# Mutating a minibinder against endoribonuclease YbeY

The chosen site on bacterial endoribonuclease YbeY poses a problem of mixed chemistry: a binder must cover aromatic and aliphatic side chains on a helix and neighbouring strands while accommodating the charged and polar groups around them. All structures and outcomes here are computed, with no experimental confirmation.

Target sequence: MITVKKLAKTPLPAIPLQPIAEAVFGSNYELSLVICGDKLSRQLNRAWRGKDRPANVLSFPLDKTMGEIFINARRIKSEAKKLNQTARARYLHLFIHGLLHLKGLDHGSRMDKQEQQLLAKWSNEKYHYRTRYRDGGDSRSRR

Starting 77-residue binder: MSEEDEALLELMAALLKRFKNNAEELSKFFDRFQNTSKEFLEKQIEILEEEIKTSDPEMRKVFKKRIKKDKKKIKKL

Predicted starting complex, target first:
Amino acid sequence: MITVKKLAKTPLPAIPLQPIAEAVFGSNYELSLVICGDKLSRQLNRAWRGKDRPANVLSFPLDKTMGEIFINARRIKSEAKKLNQTARARYLHLFIHGLLHLKGLDHGSRMDKQEQQLLAKWSNEKYHYRTRYRDGGDSRSRR
Amino acid sequence: MSEEDEALLELMAALLKRFKNNAEELSKFFDRFQNTSKEFLEKQIEILEEEIKTSDPEMRKVFKKRIKKDKKKIKKL
Repeated sequence: MITVKKLAKTPLPAIPLQPIAEAVFGSNYELSLVICGDKLSRQLNRAWRGKDRPANVLSFPLDKTMGEIFINARRIKSEAKKLNQTARARYLHLFIHGLLHLKGLDHGSRMDKQEQQLLAKWSNEKYHYRTRYRDGGDSRSRR
Repeated sequence: MSEEDEALLELMAALLKRFKNNAEELSKFFDRFQNTSKEFLEKQIEILEEEIKTSDPEMRKVFKKRIKKDKKKIKKL
């Protein structure tokens, strides 16, 4: 189950938060997602990691079945521009990264592999091309 | 109190349960955790006073130290 609190006014595109979280943790995990800005992110990064600067994503494992992620909407926007990505692609990437950190993965080849697998499964382009046609059921968009 | 301060307090309360058996780690967390809002500090004191009731002596010492710092900071505000 995921609870979302959007504290930053910066608009963000929709991504499939619950299905992705369930893919990583299953259905018995309670996830809290907070969308924030630079100020709160800096305060948390200093307190949690000892670094006095904004982060793009911070993950707080609270227990085995509960965790909290803070995503910095300002960093989504600025990083998407620098990386020549959509804001949706960047937001999706940071959310997946945050989930894998909650699961206890650190930087390295295992994290990179799981990130790429989840990104491939949940990319906006992959979702868009999976739109059901009229014979197969519910249609969300046409080409 | 701002929605950001509320989110910080909720996270702090949840993290206190995680750190219950690690006074050194909790002390380091508090030393890095800075917020100047009077209302935030007052709410933090209330939470810590409640946690003292169920804490071992080592943890109570950490909480009392933090409460003392918060009260001193409130007087400065």

Each step mutates the reference, the best design so far, and is compared with it. Residues belong to the binder unless marked as the target's.

## Step 1

L to Q at position 11 and F to S at position 19 alter helix 1, where L11 packs on target F60 and F70, and F19 on target W48. Predicted binding is weaker. No reliable pose emerges, perhaps because polar side chains cover these aromatic rings poorly.

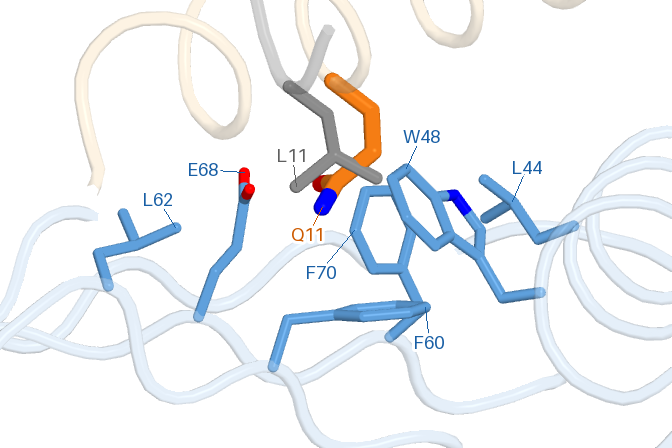
L to Q at position 11 near target F60 and F70, with the old side chain gray, the new one orange and target residues blue. The close-ups each come from a single predicted structure, whose polar contacts are dashed; the text counts only contacts that most of the models share.

## Step 2

E to V at position 4 changes a contact with target L40. R to L at position 32 replaces a helix 2 side chain lying against target R46, A47 and G50. The variant ranks lower. Its placement is uncertain, but leucine may lack arginine's reach along the target helix.

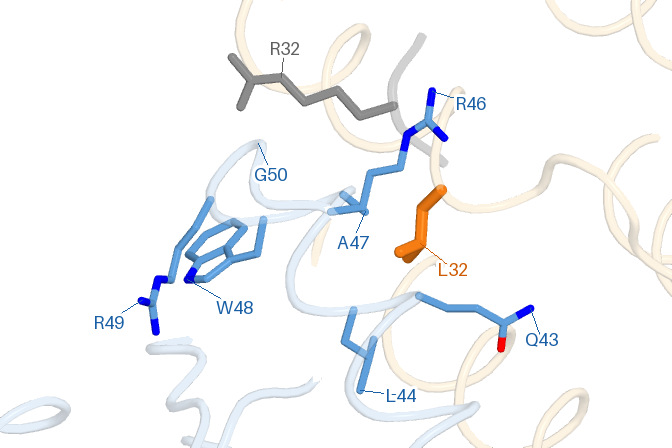
R to L at position 32, overlaid on the earlier pose, near target R46, A47 and G50.

## Step 3

L to F at position 11 enlarges the residue facing target F60 and F70, while F to Y at position 33 adds a hydroxyl to a loop residue on target A47. The pair underperforms in silico. With no dependable pose, crowding at either position is only a possibility.

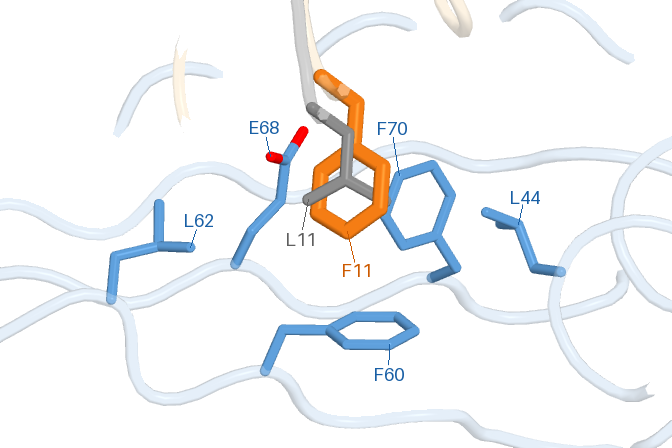
L to F at position 11 near target F60 and F70.

## Step 4

The mutations are E to S at position 4, F to Q at position 19 and N to Q at position 35. The old residues touch target L40, W48 and, faintly, Q43, respectively. Computed binding is about unchanged, and the reference stays.

S4 and Q35 keep similar contacts. Q19 trades target W48 for hydrogen bonds to the backbone of target P61 and L62. R18 gains target M66 while L15 loses target F60, so gains and losses may cancel.

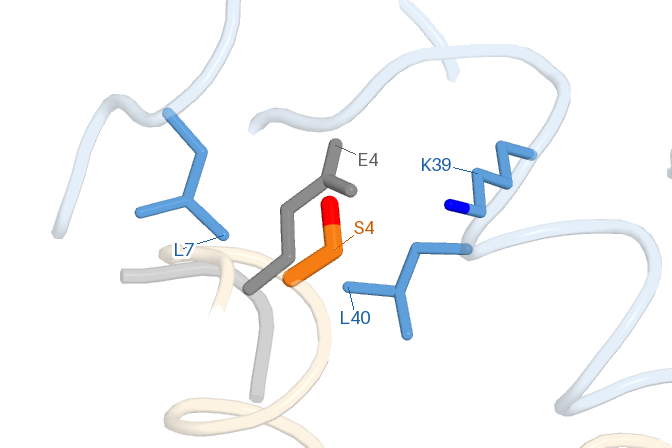
E to S at position 4 near target L7, K39 and L40.

## Step 5

E to A at position 3, L to A at position 15 and F to L at position 29 shrink three side chains. E3 touches target L7; L15 meets target W48, F60 and L62; F29 covers target A47 and W48. Computed binding goes down sharply. No convincing pose remains, plausibly because two hydrophobic contacts around the tryptophan are trimmed together.

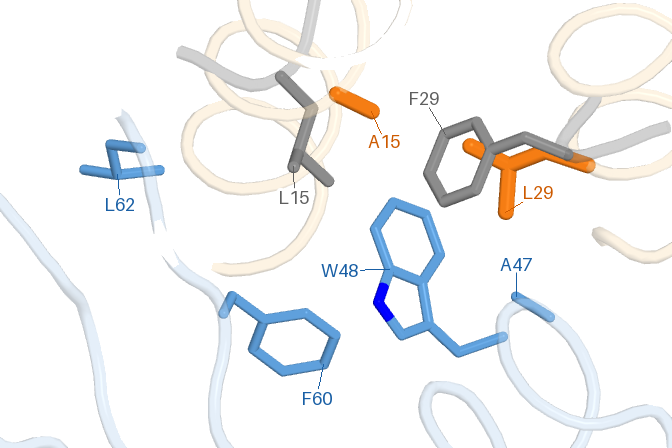
L to A at position 15 and F to L at position 29 near target A47, W48, F60 and L62.

## Step 6

E to D at position 4 shortens the acid on target L40, and F to L at position 33 removes the ring on target A47. The variant ranks higher and becomes the reference.

D4 keeps its contact, but L33 only grazes the alanine. L8 loses target L40, and Q34 loses its hydrogen bond to target R46. These contacts do not explain the gain.

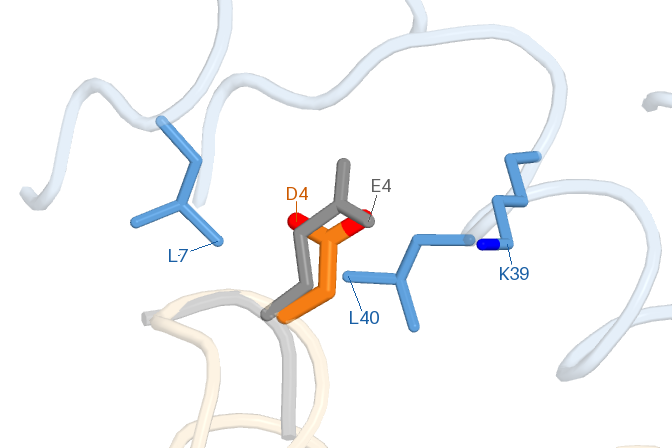
E to D at position 4 near target L7, K39 and L40.

## Step 7

This step combines F to Y at position 19, L to A at position 33 and Q to F at position 34. F19 rests on target W48, L33 brushes target A47, and Q34 lies against target R46. Predicted binding is much weaker. The pose is unresolved; remodelling two adjacent loop residues may disrupt their fit to the target helix.

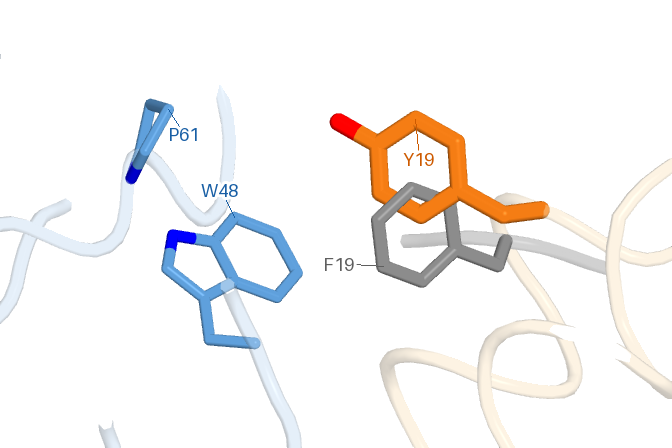
F to Y at position 19, overlaid on the earlier pose, near target W48 and P61.

## Step 8

F to Y at position 19, on target W48, now accompanies E to K at position 3, on target L7, and K to E at position 72, a helix 4 site without steady target contact. The variant outperforms the reference in silico and replaces it.

Y19 retains the tryptophan contact, K3 only skims target L7, and E72 stays off the interface. No new contact explains the gain, but tyrosine's tolerance here points to the loop mutations as the likelier problem in step 7.

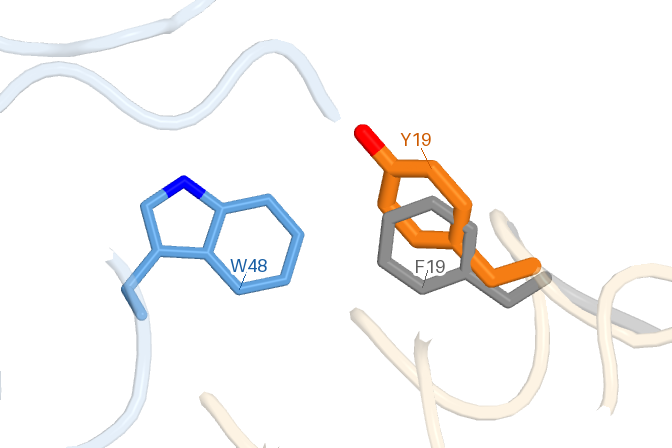
F to Y at position 19 beside target W48.

## Step 9

D to E at position 4 and L to M at position 33 lengthen side chains resting on target L40 and A47, respectively. Together they are predicted to be harmful.

Both contacts persist, and M33 adds a backbone hydrogen bond with target R46. L8 gains target L44 and L15 gains target L62, while Q34 loses target R46. The contacts offer no clear cause.

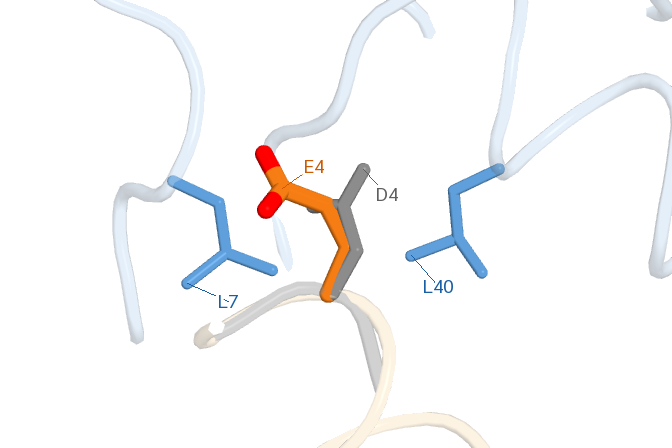
D to E at position 4 near target L7 and L40.

## Step 10

The mutations are A to W at position 7, L to R at position 11 and K to L at position 28. A7 lightly touches target L7 and L40, L11 packs on target F60 and F70, and K28 grazes target A47. The variant ranks far lower. It has no reliable pose; burying a charge or accommodating a bulky indole could each be costly.

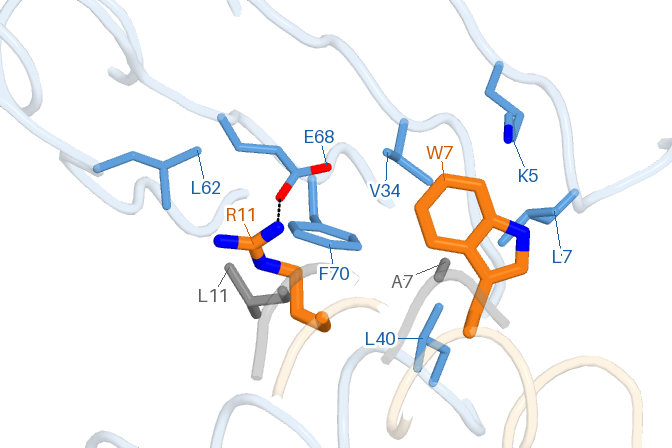
L to R at position 11 and A to W at position 7 near target L7, L40 and F70.

## Step 11

L to I at position 11, A to I at position 14 and Y to K at position 19 change the contacts with target F60 and F70, L62, and W48, respectively. Computed binding drops steeply.

Both isoleucines keep their partners, I11 adds target E68, and L8 gains target L44, but K19 holds no steady contact. Losing the ring may matter, as may placing two β-branched residues in a helix.

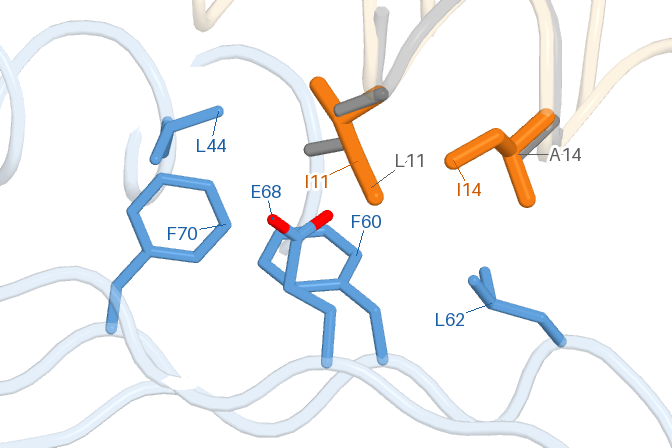
L to I at position 11 and A to I at position 14 near target F60, L62 and F70.

## Step 12

E to S at position 10 removes a salt bridge to target K5. E to L at position 25, in helix 2, and L to M at position 77 change residues without steady target contacts. Predicted binding is stronger, and all three carry forward.

L25 now packs on target W48, S10 barely reaches target K5, and M77 remains away. L8 gains target L44, and N35 forms a backbone hydrogen bond with target Q43. Extra nonpolar cover for the tryptophan plausibly outweighs the lost salt bridge.

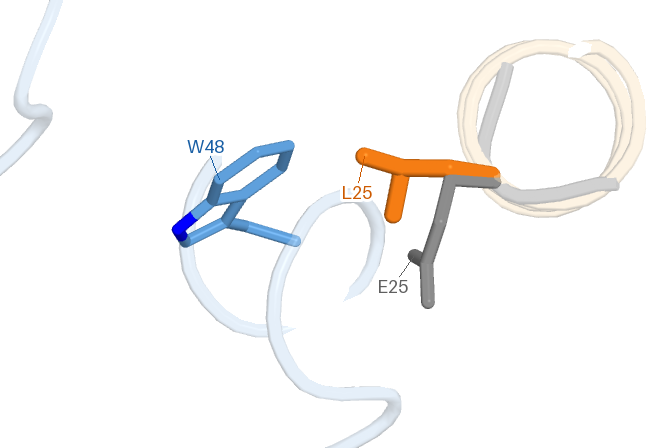
E to L at position 25 beside target W48.

## Step 13

L to H at position 15 replaces a contact with target W48 and F60. R to L at position 32 alters a residue that packs on target R46, A47 and G50 and shares a backbone hydrogen bond with the first. The variant underperforms badly in silico.

The binder adopts a different pose, with H15 hydrogen-bonded to target E68 and L32 retaining only target A47. A polar ring probably suits the aromatic patch poorly, and leucine may again be too short.

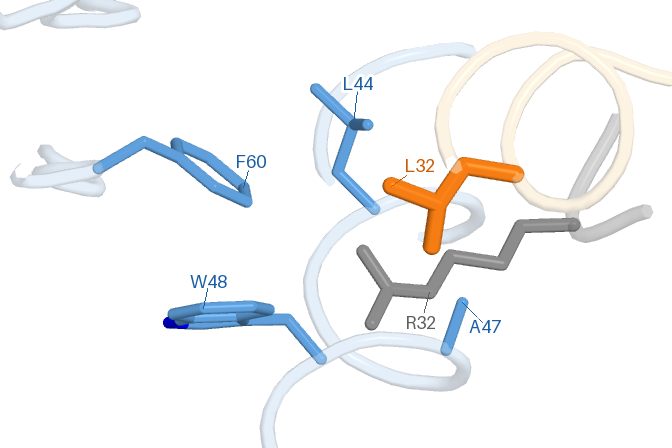
R to L at position 32, with the old binder overlaid on the new pose, near target L44, A47 and W48.

## Step 14

K to Y at position 3, L to F at position 15 and F to Y at position 29 each install a new aromatic side chain. K3 grazes target L7, L15 meets target W48 and F60, and F29 covers target A47 and W48. The combination is predicted to be very harmful. No trustworthy pose results, suggesting little room around the tryptophan for extra bulk or a hydroxyl at these positions.

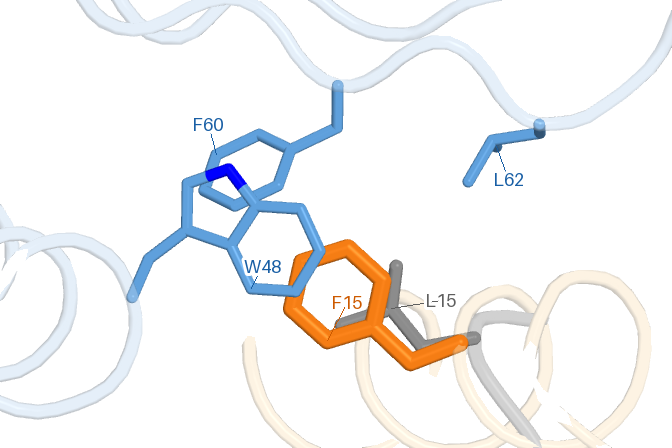
L to F at position 15, overlaid on the earlier pose, near target W48, F60 and L62.

## Step 15

D to E at position 4 and L to E at position 25 restore starting residues at contacts with target L40 and W48. K to P at position 38 changes a helix 3 residue without steady target contact. Computed binding goes down.

E4 keeps its partner, E25 releases the tryptophan, and P38 stays off the target. Q34 and N35 lose backbone hydrogen bonds with target Q43. Lost nonpolar cover and distortion of the nearby loop by proline are both plausible causes.

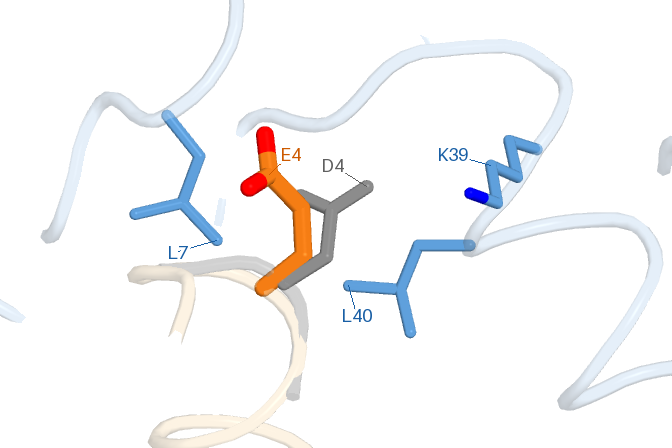
D to E at position 4 near target L7, K39 and L40.

## Step 16

L to I at position 26 changes a helix 2 residue with no steady target contact, and T to L at position 36 changes a loop residue brushing target Q43. The pair is predicted to be helpful and enters the reference.

Neither gains a contact itself. L33 now packs on target Q43, while L8 loses target L44 and N35 loses its backbone hydrogen bond. Any benefit may be indirect, through the loop's position.

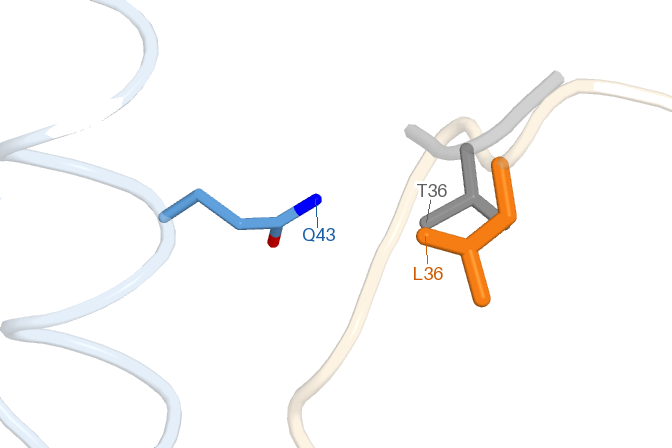
T to L at position 36 beside target Q43.

## Step 17

The mutations are K to A at position 3, L to F at position 25 and R to K at position 32. K3 packs on target L7, L25 on target W48, and R32 on target R46, A47 and G50. The variant ranks lower.

A3 makes only faint contact, and K32 keeps the backbone hydrogen bond but loses target G50. F25 touches target W48, yet L15 and F29 both lose it, and L11 loses target L44. The larger ring may displace its neighbours.

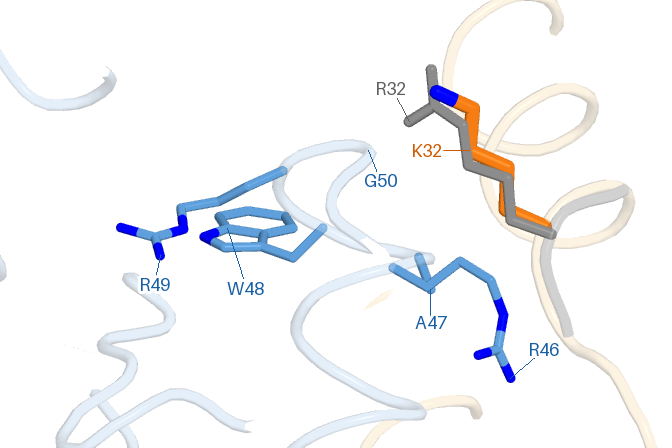
R to K at position 32 near target R46, A47 and G50.

## What the predictions favor

The best design comes from step 16 and carries the mutations of steps 6, 8, 12 and 16. It ranks far higher than the start, with a confidently predicted interface.

Final sequence: MSKDDEALLSLMAALLKRYKNNAELISKFFDRLQNLSKEFLEKQIEILEEEIKTSDPEMRKVFKKRIKKDKEKIKKM

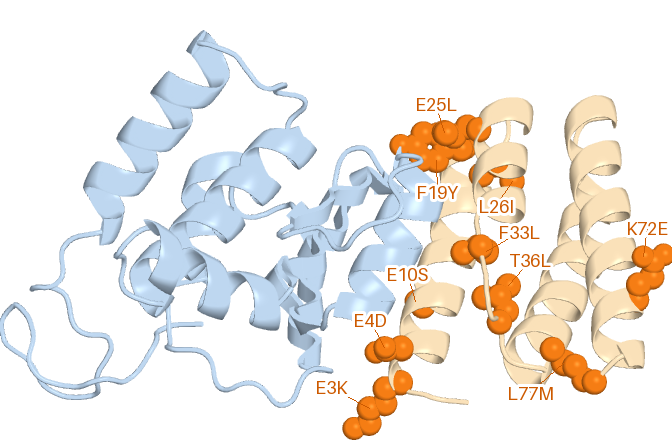
The final complex, with the target pale blue, the binder pale orange and side chains that differ from the start as orange spheres.

Because mutations always come in groups, preferences at single positions are inferences. The predictions favor closely fitted hydrophobic cover for target W48, supplied by L15, Y19, L25 and F29. L11 covers target L44, F60 and F70, while A14 and R18 meet target L62. Every variant replacing L11, L15 or F29 ranks lower, whereas position 19 accepts phenylalanine, tyrosine and, in one combination, glutamine.

At the edges, the predictions favor the long R32 across target R46, A47 and G50, with L33 and Q34 against the same helix. K3 and D4 meet target L7 and L40, and the salt bridge to target K5 appears dispensable. The changes to avoid are polar, charged or differently shaped side chains at positions 11 and 15, a shorter residue at 32, and added bulk that crowds the tryptophan.